# Mutating a nanobody against Tubulin-specific chaperone A

The target was Tubulin-specific chaperone A from Russulaceae.

Target sequence: MSDSAATRRQLKIKAGVVKRYQKELALYRTEVVENERKLRSFTDTAASTNEGESWDVRNAASLVRESENMVRDTTTRLERAAGELEDLLKSAKRNAELEQDPQLRNAETVLAAVSSA

Starting nanobody, numbered sequentially along the chain: QVKLEESGGGSVQTGGSLRLTCAASGRIFGLYVMGWFRQAPGKEREFVSGISWGDGSTGYADSVKGRFTISRDNAKNTVDLQMNSLKPEDTAIYYCAALVVGDIRRDPSSYDYWGQGTQVTVSS

All structures and binding outcomes were computed rather than measured, and reflect how a structure prediction model judged each variant's interface.

## Y32->F

Y32->F, in CDR1, left the nanobody about as likely to bind, by the model. Y32 had rested against target T75 and hydrogen-bonded to target E79. Phenylalanine kept the first contact but lacked the hydroxyl for the second, while binder R27 gained a hydrogen bond to the backbone of target L111. The hydroxyl seemed dispensable, or its loss was offset. The starting sequence remained the working design.

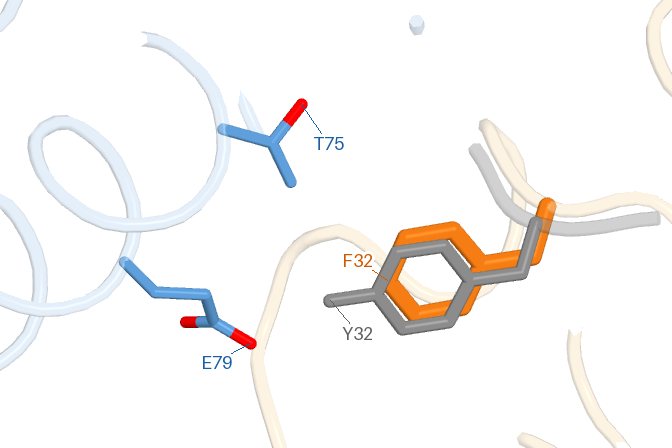
Y32->F beside target T75 and E79, with the old side chain in gray, the new one in orange and target residues in blue. Dashes in these pictures mark polar contacts in a single prediction; the text counts only contacts that most of the models share.

## I28->A

The CDR1 mutation I28->A made no appreciable difference to the predicted chance of binding. Isoleucine had reached target T75, L78, E79 and V114, whereas the much shorter alanine met only E79. This largely nonpolar packing apparently contributed little in the starting design. The working design kept I28.

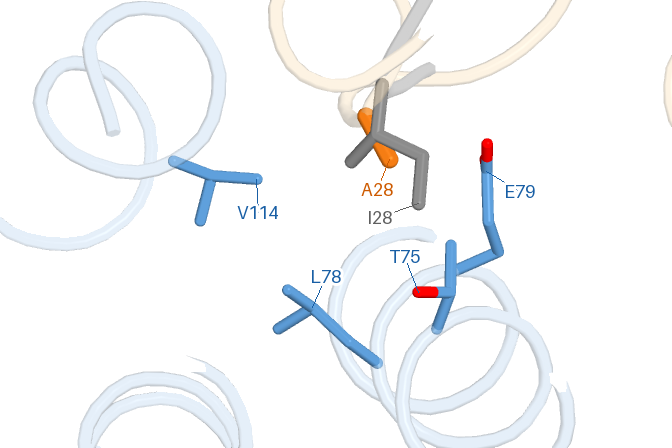
I28->A with target T75, L78, E79 and V114.

## L31->E

With L31->E in CDR1, the model rated the nanobody less likely to bind. Leucine had lain against target A117, and its backbone had hydrogen-bonded to target R29. The variant could not be placed reliably, so its contacts were unknown. A charged carboxylate may have been costly in a spot suited to a hydrocarbon side chain, even with an arginine nearby. L31 stayed.

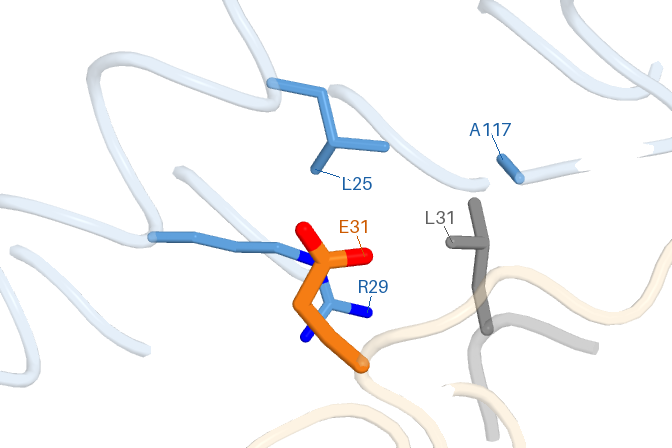
L31->E laid onto the earlier design's pose, with target L25, R29 and A117.

## R27->K/D112->K

Pairing R27->K in CDR1 with D112->K in CDR3 lowered the modelled likelihood of binding. Both original residues had formed salt bridges, binder R27 with target E86 and binder D112 with target R72. The model found no dependable arrangement for the variant. Lysine preserved the charge at 27 but reversed it at 112, making repulsion from target R72 a plausible cause, although the two effects could not be separated. Neither mutation was kept.

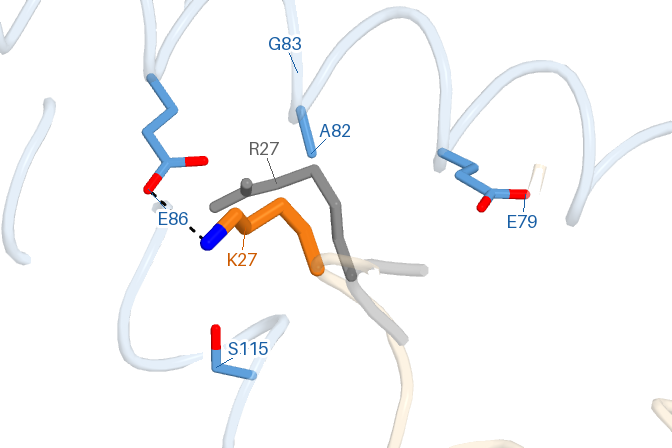
R27->K with target E79, A82, G83, E86 and S115.

## W53->Q/L99->V

The variant carrying W53->Q in CDR2 and L99->V in CDR3 was more likely to bind, by the model, and became the working design. Where tryptophan had leaned on target R29, the smaller, polar glutamine hydrogen-bonded to it. Binder position 99 only grazed target R72 before and after.

Elsewhere, binder R105 gained a salt bridge with target E68. Binder L31 lost its backbone bond to target R29, and binder Y32 and V101 came away from target T75 and V32, respectively. The new polar contacts may have outweighed these losses, but neither mutation could be credited alone.

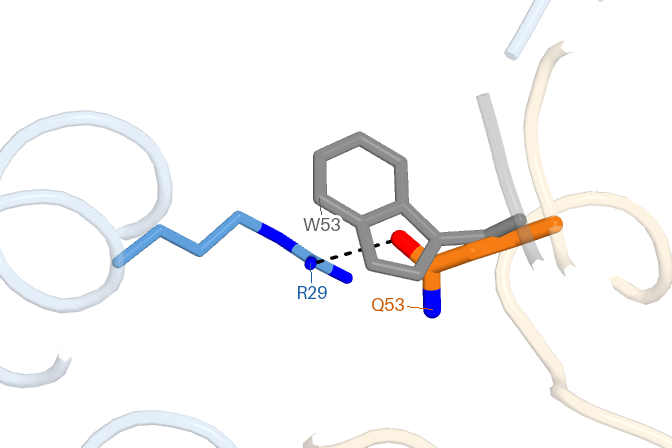
W53->Q next to target R29.

## G30->N

G30->N in CDR1 raised the predicted likelihood of binding and was carried forward. Glycine had scarcely reached target A117, the last residue of the chain, and asparagine supplied a side chain that settled against it. Binder L31 regained its backbone bond to target R29 but left A117. Binder Y32 drew closer to target E79, and binder R27 loosened against target E86. Asparagine may have helped both by adding contact and by restraining a loop that glycine had left flexible.

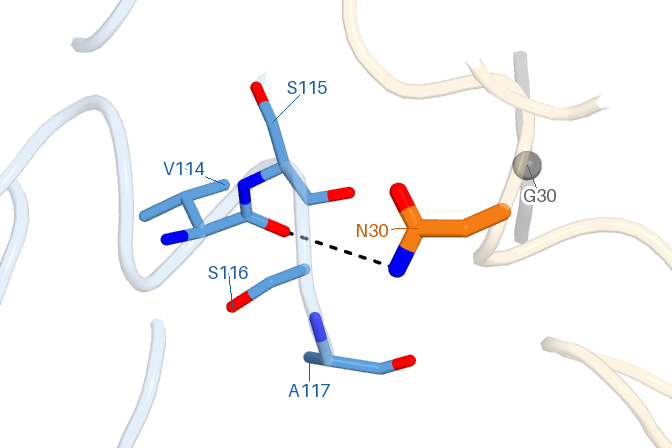
G30->N beside target V114, S115, S116 and A117.

## L31->F/Q53->E

Binding became less likely in the model when L31->F in CDR1 was combined with Q53->E in CDR2. Phenylalanine preserved leucine's contact with target L25 and its backbone bond to target R29, and also reached target A117. Binder Q53 by now only brushed R29, and glutamate formed no salt bridge there.

Binder I28 shifted from target V114 to T75, and binder Y32 lost its hold on target E79. The larger ring might have displaced CDR1, though the new charge could also have contributed. Both mutations were dropped.

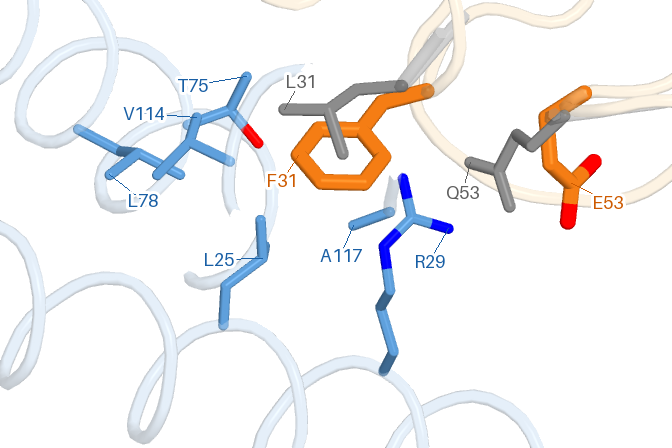
L31->F/Q53->E with target L25, R29, T75, L78, V114 and A117.

## V100->H

By the model, V100->H in CDR3 made the nanobody far less likely to bind. Valine had nestled against target R72 and T75, about a turn apart on one helix. No trustworthy pose emerged with histidine. Its larger, more polar ring probably did not fit where a compact, nonpolar side chain had lain against the helix. The working design retained V100.

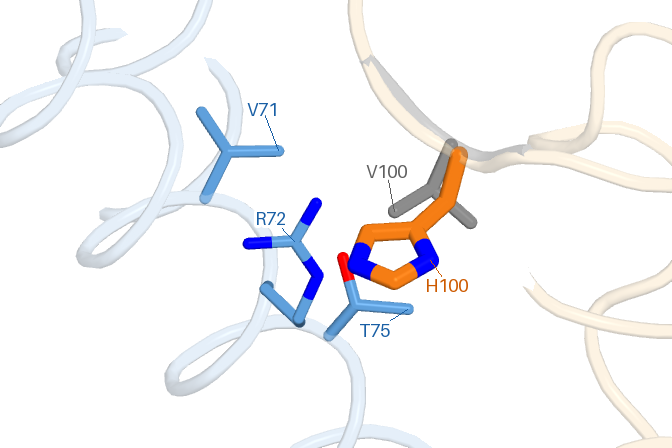
V100->H with target V71, R72 and T75.

## L31->N/Y32->L

The double CDR1 mutation L31->N/Y32->L sharply reduced the predicted chance of binding and was discarded. In the working design, L31 had contacted target L25 and R29, while Y32 had lain against target E79 and hydrogen-bonded to it. The variant's placement was too uncertain to assign contacts. Losing a nonpolar side chain and the neighbouring aromatic ring together may have unseated the loop, but each mutation's share was unknown.

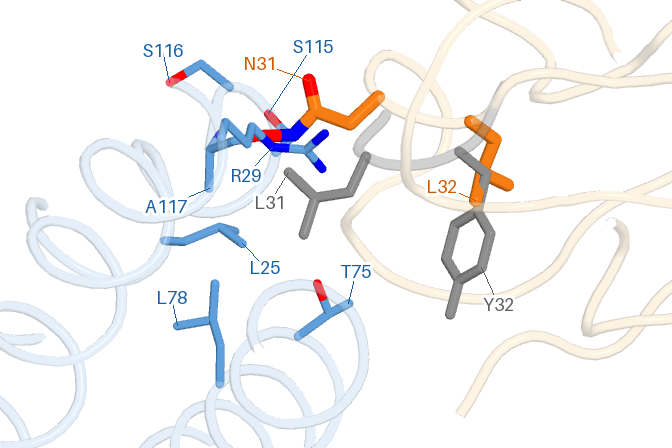
L31->N/Y32->L with target L25, R29, T75, L78 and S115 to A117.

## D112->S

D112->S in CDR3 gave a variant that the model judged far less likely to bind. Aspartate had sat against target R72 in a salt bridge, whereas the short, neutral serine made no consistent contact with the target. CDR1 contacts also changed: binder R27 moved from target G83 toward L111 and S115, and binder I28 from target V114 to T75. As a single mutation, this gave direct support to the idea that the charge pair anchored the interface. D112 was retained.

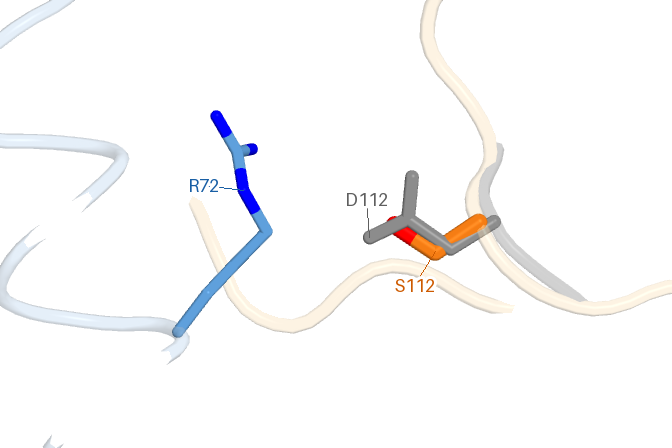
D112->S opposite target R72.

## N30->D

After N30->D in CDR1, the computed likelihood of binding fell. Asparagine had rested on target A117, but the similarly sized aspartate only skimmed target V114 and S116. Its negative charge may have been unwelcome near the carboxylate that ends the target chain, a cost that neither glycine nor asparagine would have paid. N30 remained in the working design.

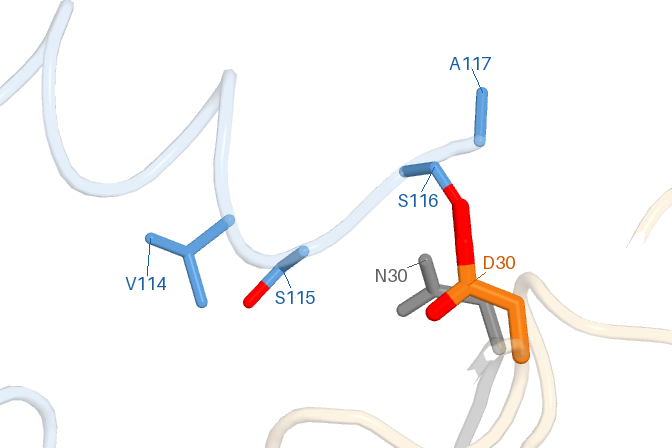
N30->D beside target V114, S115, S116 and A117.

## R27->L

The model found the nanobody more likely to bind with R27->L in CDR1, and the mutation joined the working design. Arginine had touched target G83 and formed a salt bridge with target E86. Leucine gave up both and made only glancing contact with target E79.

Meanwhile, the backbone of binder I28 gained a hydrogen bond to target E79 and binder Y32 returned to target T75, although binder L31 lost its backbone bond to target R29. The benefit therefore seemed indirect: release from E86 may have let the loop sit better around E79.

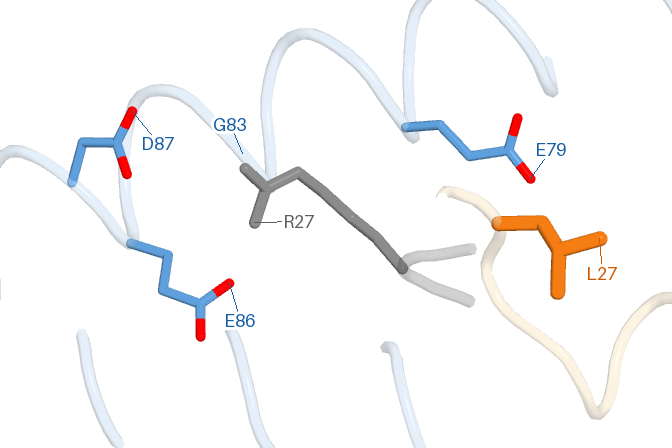
R27->L with target E79, G83, E86 and D87.

## R105->K

The predicted chance of binding held roughly steady with R105->K in CDR3. Arginine had bridged to target E68 while lying close to the positive charge of target R72. Lysine made no lasting contact with the target, and binder L31 recovered its backbone bond to target R29. The lost attraction may have been balanced by that bond and by reduced repulsion. The mutation was not adopted.

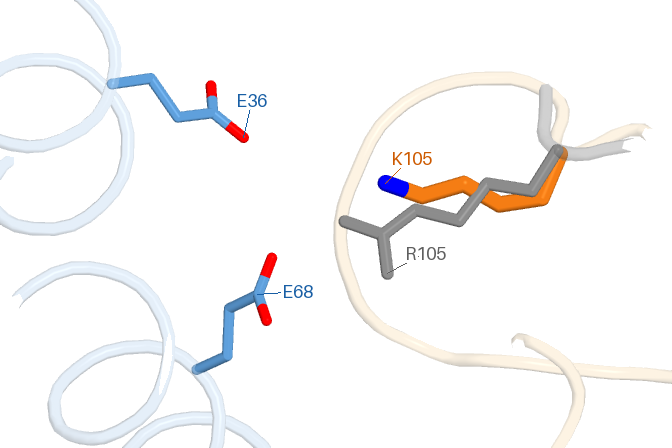
R105->K with target E36 and E68.

## S110->R

S110->R in CDR3 made binding neither clearly more nor less likely, by the model. Serine had been at the fringe of target R72. The longer arginine formed a salt bridge with target E68, but binder R105 lost its own bridge to that residue. One arginine appeared simply to have replaced the other, and the working design kept S110.

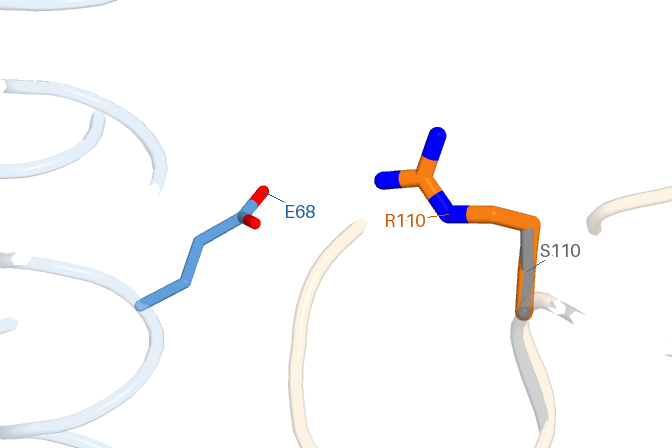
S110->R near target E68.

## L27->N

The CDR1 variant L27->N came out less likely to bind in the prediction. Unlike leucine, which had hardly met the target, asparagine hydrogen-bonded to target E86 and made a backbone hydrogen bond with target S115. Binder N30 and Q53 also gained bonds, to target V114 and R29, respectively.

However, binder I28 lost its backbone bond to target E79 and its contact with target V114, and binder Y32 left target T75. The new bonds may have drawn CDR1 out of a more favorable position. L27 stayed.

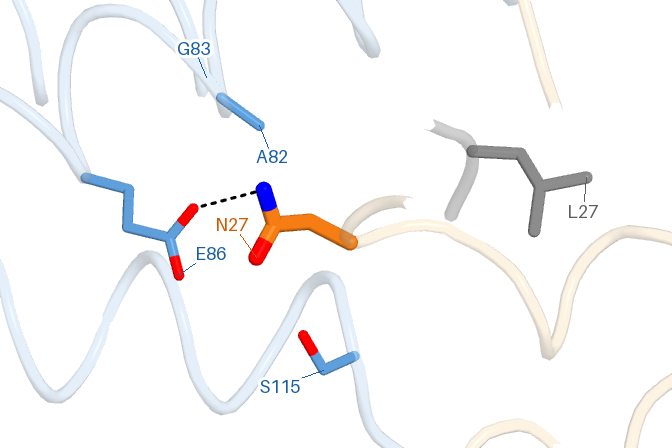
L27->N with target A82, G83, E86 and S115, the old binder laid onto the new pose.

## L31->W

L31->W in CDR1 reduced the modelled chance of binding and was set aside. Leucine had touched only target L25, while tryptophan spread across target L25, T75, L78, V114 and A117. The contacts did not explain the decline. Strain from fitting the bulky ring was one possibility, consistent with the earlier variant containing phenylalanine here.

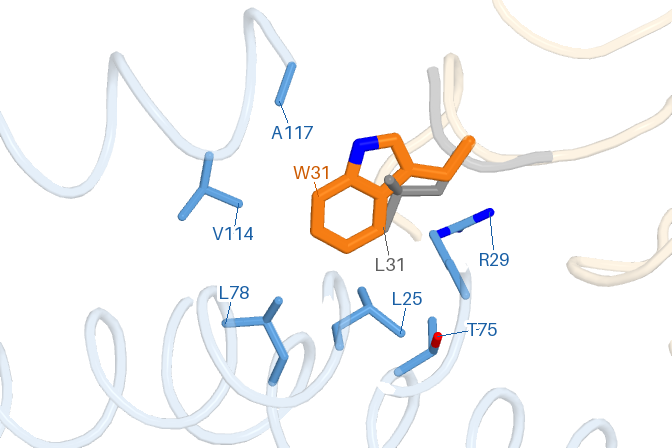
L31->W among target L25, R29, T75, L78, V114 and A117.

## L27->Q

With L27->Q in CDR1, the nanobody was less likely to bind, according to the model. In place of leucine's faint contact with target E79, glutamine lay against target A82, hydrogen-bonded to target E86 and made a backbone bond with target S115. Other gains included a bond from binder Q53 to target R29.

As with asparagine, though, binder I28 lost its backbone bond to target E79 and binder Y32 left target T75. Binder L31 also parted from target L25. Engaging E86 again appeared to come at the expense of the rest of the loop, and the mutation was not kept.

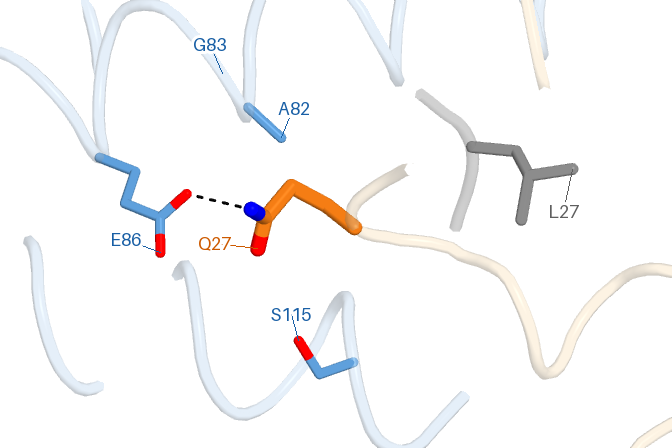
L27->Q with target A82, G83, E86 and S115, the old binder superimposed on the new pose.

## R27->L/G30->N/W53->Q/L99->V

The best design overall carried R27->L/G30->N/W53->Q/L99->V. By the model, it was far more likely to bind than the starting nanobody, and its interface was predicted with confidence.

Final sequence: QVKLEESGGGSVQTGGSLRLTCAASGLIFNLYVMGWFRQAPGKEREFVSGISQGDGSTGYADSVKGRFTISRDNAKNTVDLQMNSLKPEDTAIYYCAAVVVGDIRRDPSSYDYWGQGTQVTVSS

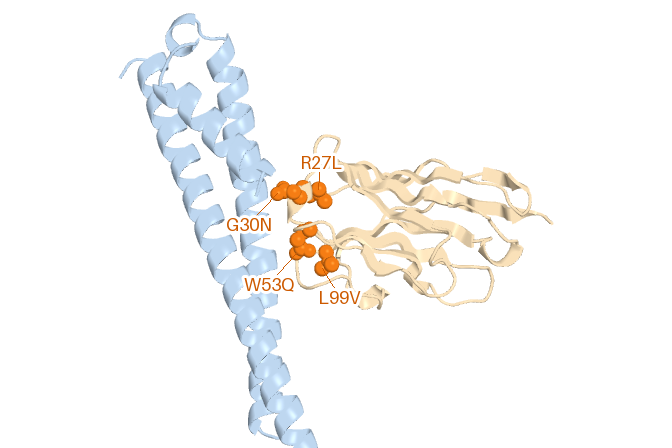
The whole final complex, with the target in pale blue, the binder in pale orange and the side chains that differ from the start as orange spheres.

## What the predictions favored

In CDR3, the predictions favored a negative charge at 112, paired with target R72, and a compact, nonpolar residue at 100, against target R72 and T75. Replacing either D112 or V100 alone caused a large drop. Binder V101 lay on target E68, V71 and R72 but was never varied. The salt bridge to target E68 seemed more negotiable, since it could be lost or moved from binder position 105 to 110 with little change. Q53 in CDR2 and V99 in CDR3 were supported only as a pair.

In CDR1, the preferred residues were leucine at 27, a neutral asparagine at 30, which ended up hydrogen-bonded to the backbone of target A117, and a medium-sized, nonpolar leucine at 31, against target L25. With these in place, the binder's I28 backbone and Y32 side chain both bonded to target E79. Alanine at 28 and phenylalanine at 32 were tolerated, though each was tested only in the starting design.

The predictions argued against removing the binder's acid at 112, or placing histidine at 100, an acid at 30 or 31, or a bulky ring at 31. They also disfavored polar side chains at 27 that reached for target E86. Added contacts often failed to improve predicted binding, particularly when they came at the cost of CDR1's hold on target E79.